# Side-chain edits in a minibinder against a bacterial DUF559 protein

The target was a bacterial DUF559 domain-containing protein, and the sequence used may cover only one domain.

Target sequence: MSLSQSKKLRFIAKELCRELRKNSTHSERILWEIVRNRKLNGFKINRQFPIFYDLNGVENFFIADFYCHQKKLVIEIDGGYHQRQIDYDKIRTEIINSLGIKVIRFKNEEIENNLKDVLNKIKNELQYT

Starting minibinder, 63 residues: MVKRFLVDDFKVRLELGEYYVRLNIEIDGQIYTFLFPPKDNEAAKQRFEHFTRVLKRAEEKLR

This is the structural model for those sequences.
């Protein structure tokens, strides 16, 4: 992939991320209000963040729901449970792990109904990652 | 439902499925697939409409 093509791919990814931020789910907004502006123990956590990687000489990307670069931690909110989503999540996690990034996942219901437990798990990962 | 865009020399395909939005980007004959699994069919439709607008703007800006 040429440098010009890489810049264009990055432009598309960033535009998609901007759109995703404008149209956040309820659970995403709950977690964002807690983690934004370094409010969670001083860590910088980004939302709807593009992570770029090389796949056989071609730049590619995925969009993380939440990402802490300092700790190489992705936090994903899973919206539903369907067979195609399971397969996608497995492949996605394998790619993310190959970049040295850990993934933790929460359901919408956990964030809405068990937020203290969610935050404790996130804090633990940030402390020991 | 499928929409197609030509963002510079990238062939982009956006597909609305029942529980997902699929984005294919073709670069130099290789196809890269991104799956965006929203919570339900209405959320999938909304994401498809939002991504359509983003890709149309990108197509125009990089023309």
């Amino acid at each position: 992939m040429s440098l010009s093509q890489s810049k264009k791919l990055r432009f598309i990814a960033k535009e998609l991320c901007r759109e995703l931020r404008k149209n956040s789910t309820h659970s995403e907004r709950i977690l964002w209000e807690i983690v934004r502006n370094r409010k969670l123990n001083g860590f910088k956590i980004n939302r709807q963040f593009p992570i770029f990687y090389d796949l056989n000489g071609v730049e590619n990307f995925f969009i993380a729901d939440f990402y802490c670069h300092q700790k190489k931690l992705v936090i994903e909110i899973d919206g539903g449970y369907h067979q195609r989503q399971i397969d996608y999540d497995k492949i996605r996690t394998e790619i993310i792990n190959s970049l040295g990034i850990k993934v933790i996942r929460f359901k919408n219901e956990e964030i809405e109904n068990n937020l203290k437990d969610v935050l404790n798990k996130i804090k633990n990962e940030l402390q020991y990652t | 439902m499928v929409k197609r865009f030509l963002v510079d020399d990238f062939k982009v395909r956006l597909e609305l499925g029942e529980y997902y939005v699929r984005l294919n980007i073709e670069i130099d004959g290789q196809i890269y697939t991104f799956l965006f699994p929203p919570k339900d069919n209405e959320a999938a439709k909304q994401r498809f409409e939002h991504f359509t607008r983003v890709l149309k703007r990108a197509e125009e800006k990089l023309r």

The site comprised a target helix running through Gln5, Lys8, Phe11 and Leu20, a strand region from Leu55 to Ile63, and a helical patch bearing Arg84, Gln85 and Tyr88. All structures and binding outcomes were computed predictions, not measurements. Each step edited the working design, the best binder up to that point, and was compared with it.

## Step 1: Arg47→Phe

Arg47, in the binder's helix, lay against target Leu20 and was changed to phenylalanine. Predicted affinity fell, and the edit was dropped. The variant could not be placed reliably on the target, so its contacts were unknown. A rigid ring may have fitted poorly where a flexible, charged chain had been.

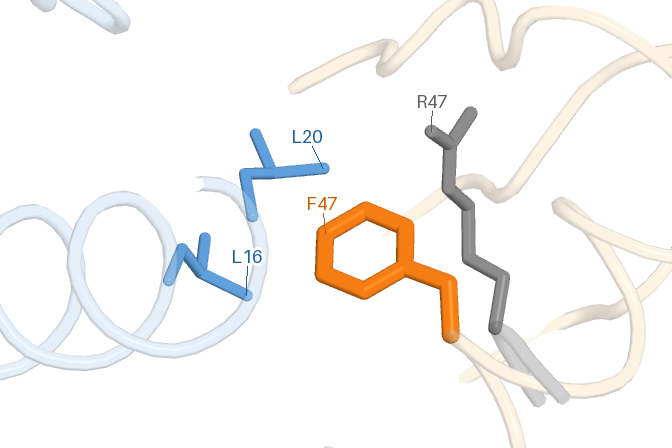
Binder Arg47→Phe near target Leu16 and Leu20, with the old side chain gray, the new one orange and target residues blue. Dashes in these pictures mark polar contacts in a single prediction; some don't hold up in repeat predictions, and the text doesn't count them.

## Step 2: Tyr32→Phe + Phe51→Tyr

This step removed a hydroxyl from binder Tyr32, which touched target Val58 and Asn60 from the fourth strand, and added one to helix residue Phe51, which touched target Leu16 and Leu20. The pair lowered predicted affinity and was discarded. No dependable binding arrangement emerged. A hydroxyl among leucines could have been costly, but neither edit was tested alone.

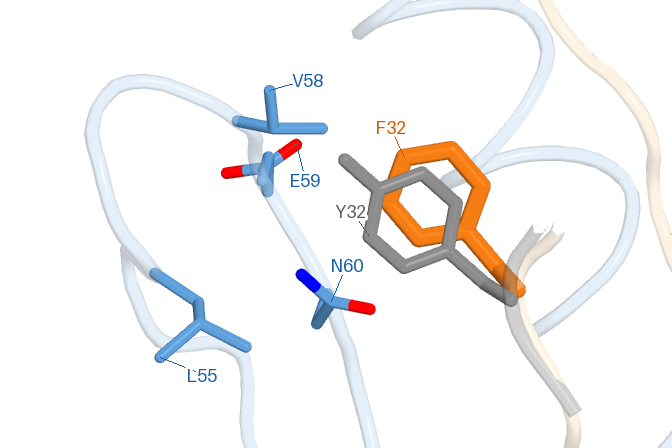
Binder Tyr32→Phe beside target Leu55, Val58, Glu59 and Asn60.

## Step 3: Arg22→Val

Valine replaced Arg22, whose positive charge on the binder's third strand sat close to that of target Arg84. Predicted affinity held about level, and Arg22 stayed. Valine only grazed Arg84, suggesting that removing the like charge was not enough by itself.

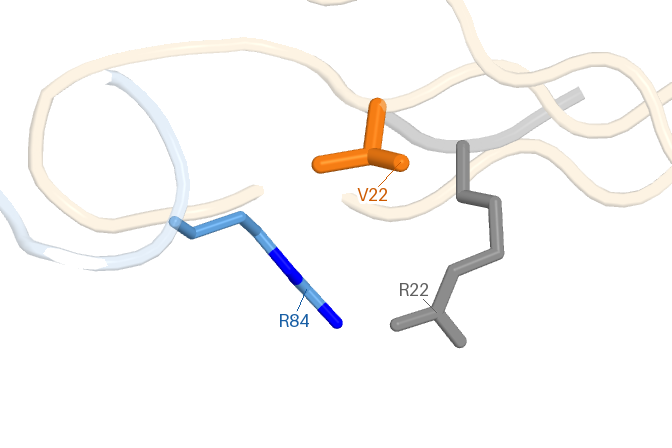
Binder Arg22→Val opposite target Arg84.

## Step 4: Tyr32→Ile

Binder Tyr32, resting on target Val58 and Asn60, became isoleucine. Predicted affinity rose sharply, and this variant became the working design. Ile32 contacted target Leu9 and Asn60. Binder Ile25 also reached target Phe61, and binder Ile27 reached Leu9 and Val58, although binder Arg53 lost its salt bridge to target Glu19. The smaller, branched side chain probably let the sheet settle against this nonpolar patch.

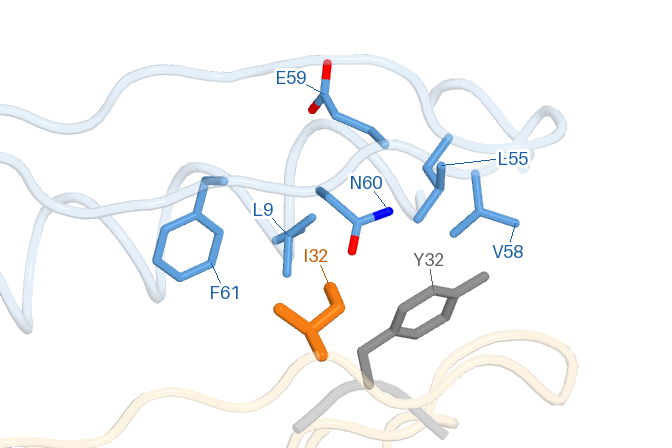
Binder Tyr32→Ile among target Leu9, Val58, Asn60 and Phe61.

## Step 5: Asp8→Arg

Arginine was put in place of Asp8, a binder loop residue that formed a salt bridge with target Lys8. A large fall in predicted affinity followed, so aspartate was retained. Arg8 still touched Lys8, but two positive charges now lay together, and their repulsion was the likely cost.

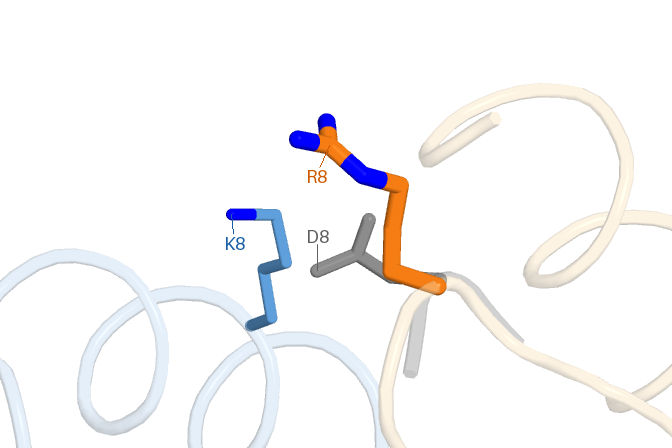
Binder Asp8→Arg next to target Lys8.

## Step 6: His50→Arg

His50, on the binder's helix, touched and hydrogen-bonded to target Glu19 and Asn23 before its change to arginine. Predicted affinity scarcely moved, and the edit was not kept. Arg50 touched both residues and traded the hydrogen bonds for a salt bridge to Glu19, while binder Lys39 lost one to target Glu112. The gains and losses may have canceled.

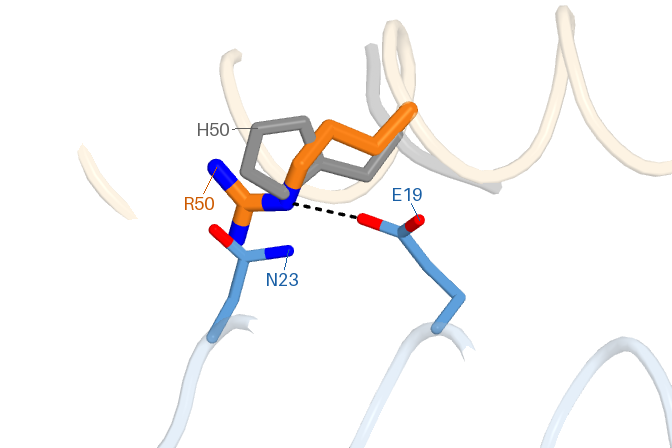
Binder His50→Arg with target Glu19 and Asn23.

## Step 7: Leu62→Gln

Near the end of the binder's helix, Leu62 leaned on target Lys8 and Phe11. With glutamine there, predicted affinity fell steeply, and leucine remained. The modeled complex was too uncertain to assign contacts. A polar amide was presumably a poor partner for the phenyl ring and the hydrocarbon stem of the lysine.

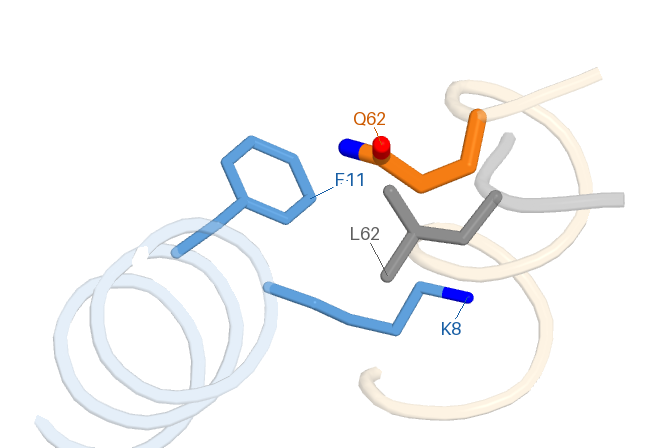
Binder Leu62→Gln near target Lys8 and Phe11.

## Step 8: Phe10→Leu

Phe10, on the binder's second strand, spanned target Gln5, Lys8, Leu9 and Ile12. Changing it to leucine left predicted affinity about the same, and the working design stood. Leu10 reached only Gln5 and Lys8, but a new salt bridge from binder Asp9 to target Lys8 may have helped compensate.

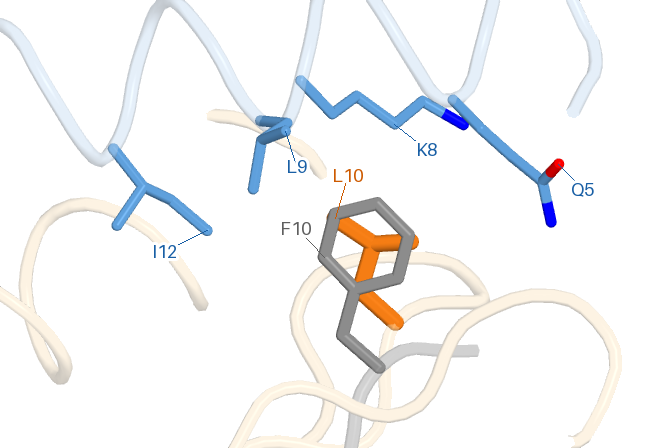
Binder Phe10→Leu beside target Gln5, Lys8, Leu9 and Ile12.

## Step 9: Arg22→Glu

Binder Arg22, still near the like charge of target Arg84, was changed to glutamate. Predicted affinity rose by a wide margin, and Glu22 joined Ile32 in the working design. It formed a salt bridge with Arg84, and binder Thr33 gained a backbone hydrogen bond to target Tyr88. Since valine had made little difference here, the benefit probably came from creating an attraction more than from relieving repulsion.

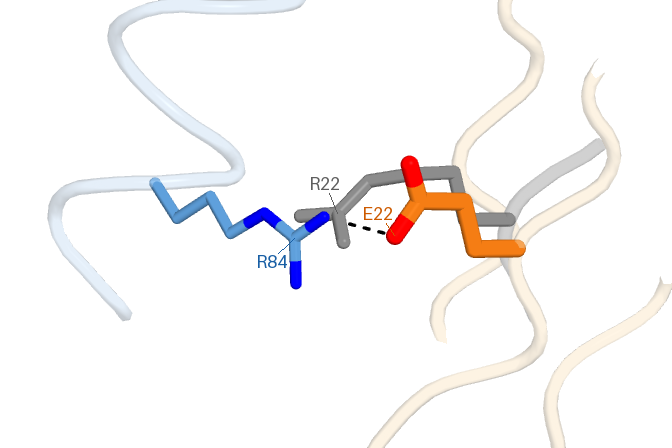
Binder Arg22→Glu opposite target Arg84.

## Step 10: Phe10→Met + Ala58→Tyr

Methionine replaced binder Phe10, which touched target Gln5, Lys8, Leu9 and Ile12, and tyrosine replaced helix residue Ala58, which just brushed target Phe11. Predicted affinity fell heavily, and neither edit was kept. Met10 contacted only Lys8, while Tyr58 lay against target Phe11 and Glu15 and hydrogen-bonded to the latter. Binder Ile25 and Ile32 lost contact with target Phe61. The bulky tyrosine may have shifted the binder, but the two effects could not be separated.

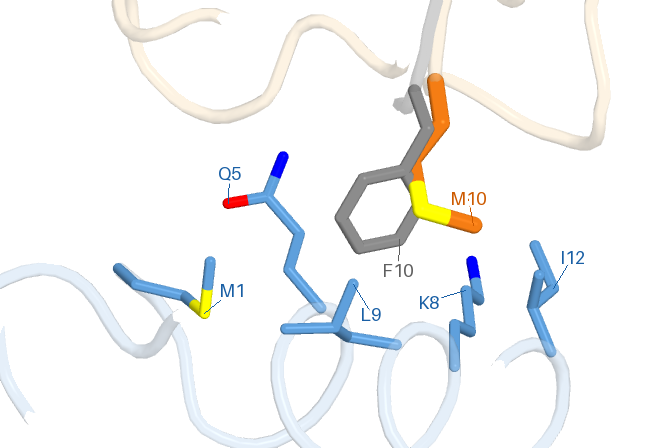
Binder Phe10→Met with target Met1, Gln5, Lys8, Leu9 and Ile12.

## Step 11: Arg47→Ile

Binder Arg47, in contact with target Leu20, was changed to isoleucine. The result was a large fall in predicted affinity, and arginine stayed. Ile47 made no consistent target contact, and binder Leu23, Ile32 and Phe34 each lost some packing. Together with the phenylalanine result, this suggested a need for length or charge, although the Leu20 contact alone did not explain so large an effect.

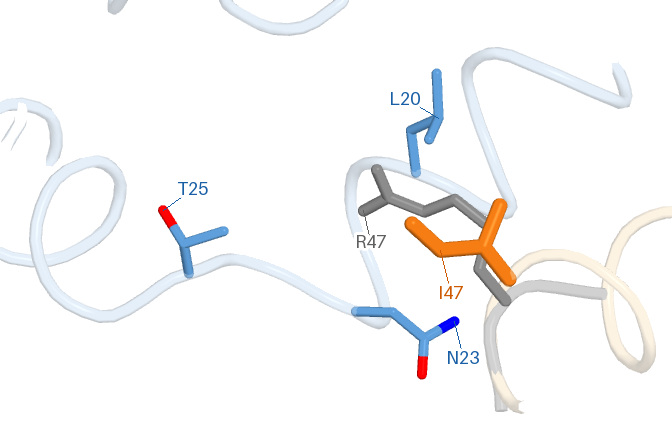
Binder Arg47→Ile near target Leu20, Asn23 and Thr25.

## Step 12: Leu35→Trp

Leu35, on the binder's fourth strand, touched target Arg84, Gln85 and Tyr88 and made a backbone hydrogen bond to Gln85. Tryptophan in its place lowered predicted affinity and was set aside. It touched the same residues without that hydrogen bond, and the bond from binder Thr33 to Tyr88 also disappeared. The large ring may have pushed the strand out of position.

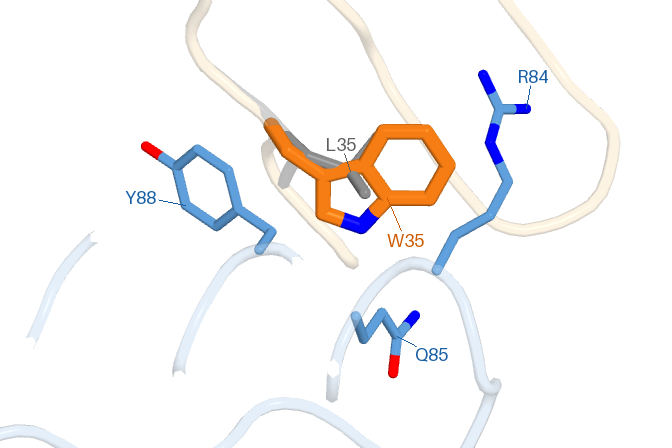
Binder Leu35→Trp beside target Arg84, Gln85 and Tyr88.

## Step 13: Asp8→Gly + Phe34→Leu

Binder Asp8, salt-bridged to target Lys8, became glycine, while Phe34, which touched target Phe61, Phe62 and Ile63 from the fourth strand, became leucine. Predicted affinity rose, and both edits entered the working design. Gly8 hardly reached Lys8, and Leu34 touched only Phe61. Elsewhere, binder Phe10 and Tyr20 gained contact with target Met1 and Arg84, respectively, but some hydrogen bonds were lost. The contacts did not clearly explain the rise, and neither edit could be credited alone.

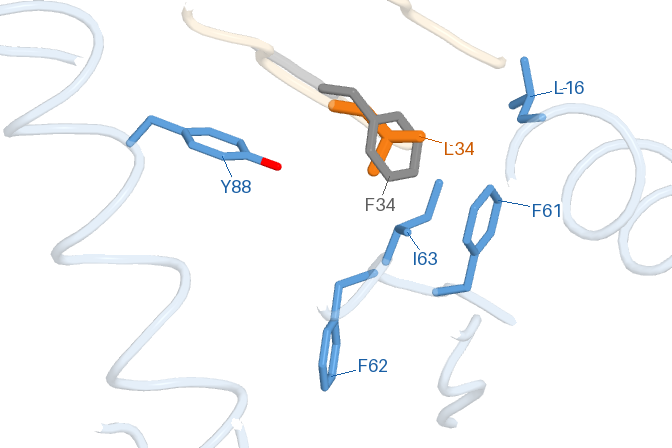
Binder Phe34→Leu among target Leu16, Phe61, Phe62, Ile63 and Tyr88.

## Step 14: Asp9→Met

Binder loop residue Asp9, now only skimming target Gln5, was changed to methionine. Predicted affinity was essentially unchanged, and the edit was left out. Met9 found no lasting partner on the target, so the extra nonpolar surface probably went unused.

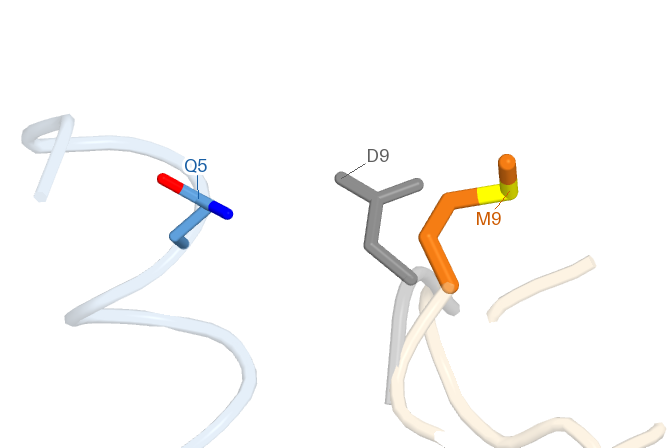
Binder Asp9→Met near target Gln5.

## Step 15: Gln30→Phe

Phenylalanine replaced Gln30, which met target Val58 from the binder's fourth strand. Predicted affinity stayed level, so glutamine was retained. The ring also touched Val58 and nothing else, suggesting a tolerant position.

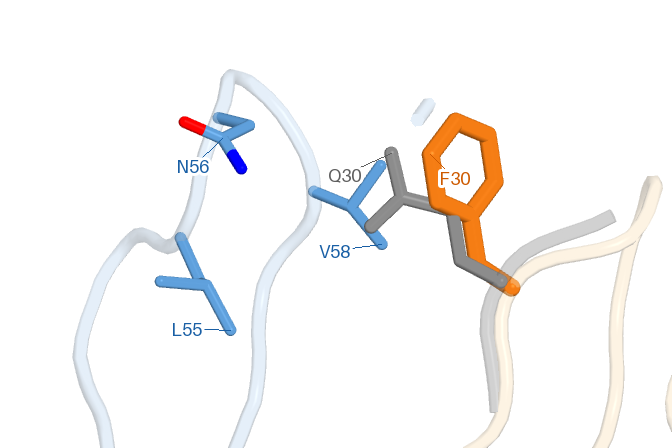
Binder Gln30→Phe with target Leu55, Asn56 and Val58.

## Step 16: Phe10→Leu + Leu34→Ser

Binder Phe10, covering target Met1, Gln5, Lys8, Leu9 and Ile12, became leucine, and binder Leu34, against target Phe61, became serine. The pair made little difference to predicted affinity and was not carried forward. Leu10 kept Gln5, Lys8 and Leu9, while Ser34 only grazed target Phe61 and Tyr88. Binder Asp9 gained a hydrogen bond to Gln5 and a salt bridge to Lys8, possibly offsetting the lost packing.

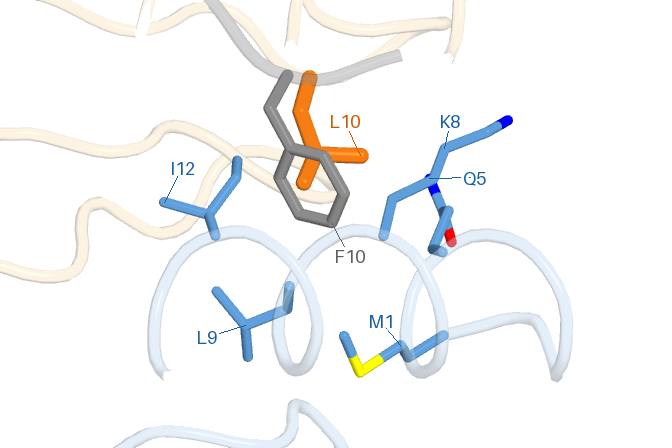
Binder Phe10→Leu beside target Met1, Gln5, Lys8, Leu9 and Ile12.

## Step 17: Ile27→Asn

Ile27, on the binder's third strand, touched target Gln5 and was changed to asparagine. Predicted affinity remained similar, and isoleucine stayed. Asn27 instead contacted target Val58 and hydrogen-bonded to the backbone of Glu59, apparently an even exchange.

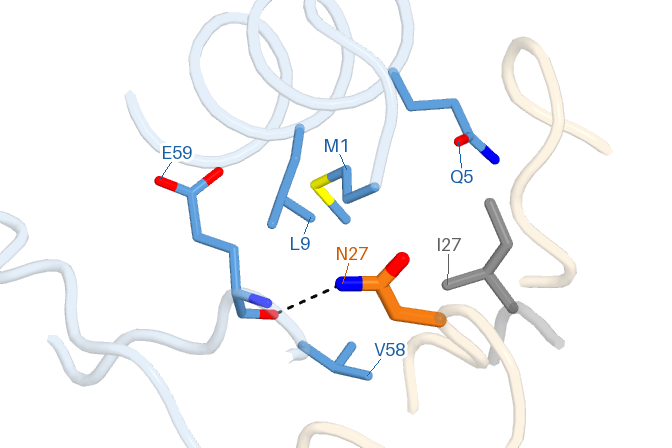
Binder Ile27→Asn near target Gln5, Val58 and Glu59.

## Final design and predicted preferences

The best design carried Asp8→Gly + Arg22→Glu + Tyr32→Ile + Phe34→Leu. Its interface was modeled with confidence, and its predicted affinity was far above that of the start.

Final sequence: MVKRFLVGDFKVRLELGEYYVELNIEIDGQIITLLFPPKDNEAAKQRFEHFTRVLKRAEEKLR

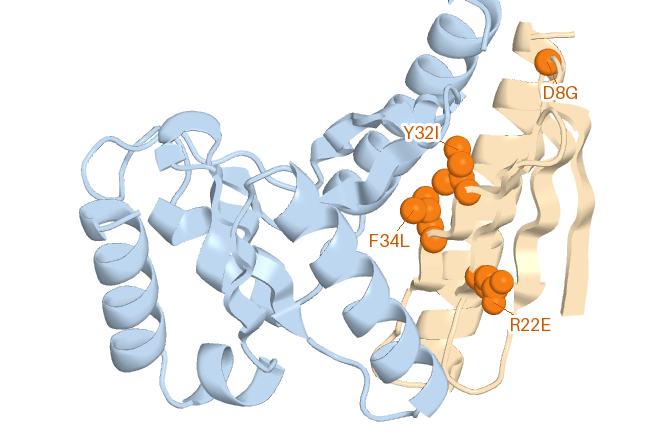
The final complex, with the target pale blue, the binder pale orange and side chains that differ from the start as orange spheres.

The predictions most clearly favored an acidic side chain at binder position 22, facing target Arg84, and a compact, branched nonpolar one at position 32, against target Leu9, Asn60 and Phe61. They also favored keeping binder Leu35 beside target Tyr88, binder Leu62 against target Phe11, and arginine at position 47. Binder Phe10, His50 and Phe51 covered the target's first helix, with leucine tolerated at 10 and arginine at 50. Gly8 and Leu34 were favored as a pair, while positions 9, 27 and 30 accepted the substitutions tried. The predictions argued against a positive charge facing target Lys8 or Arg84, a bulky ring at binder position 32 or 35, a nonpolar replacement at 47, and a polar side chain at 62.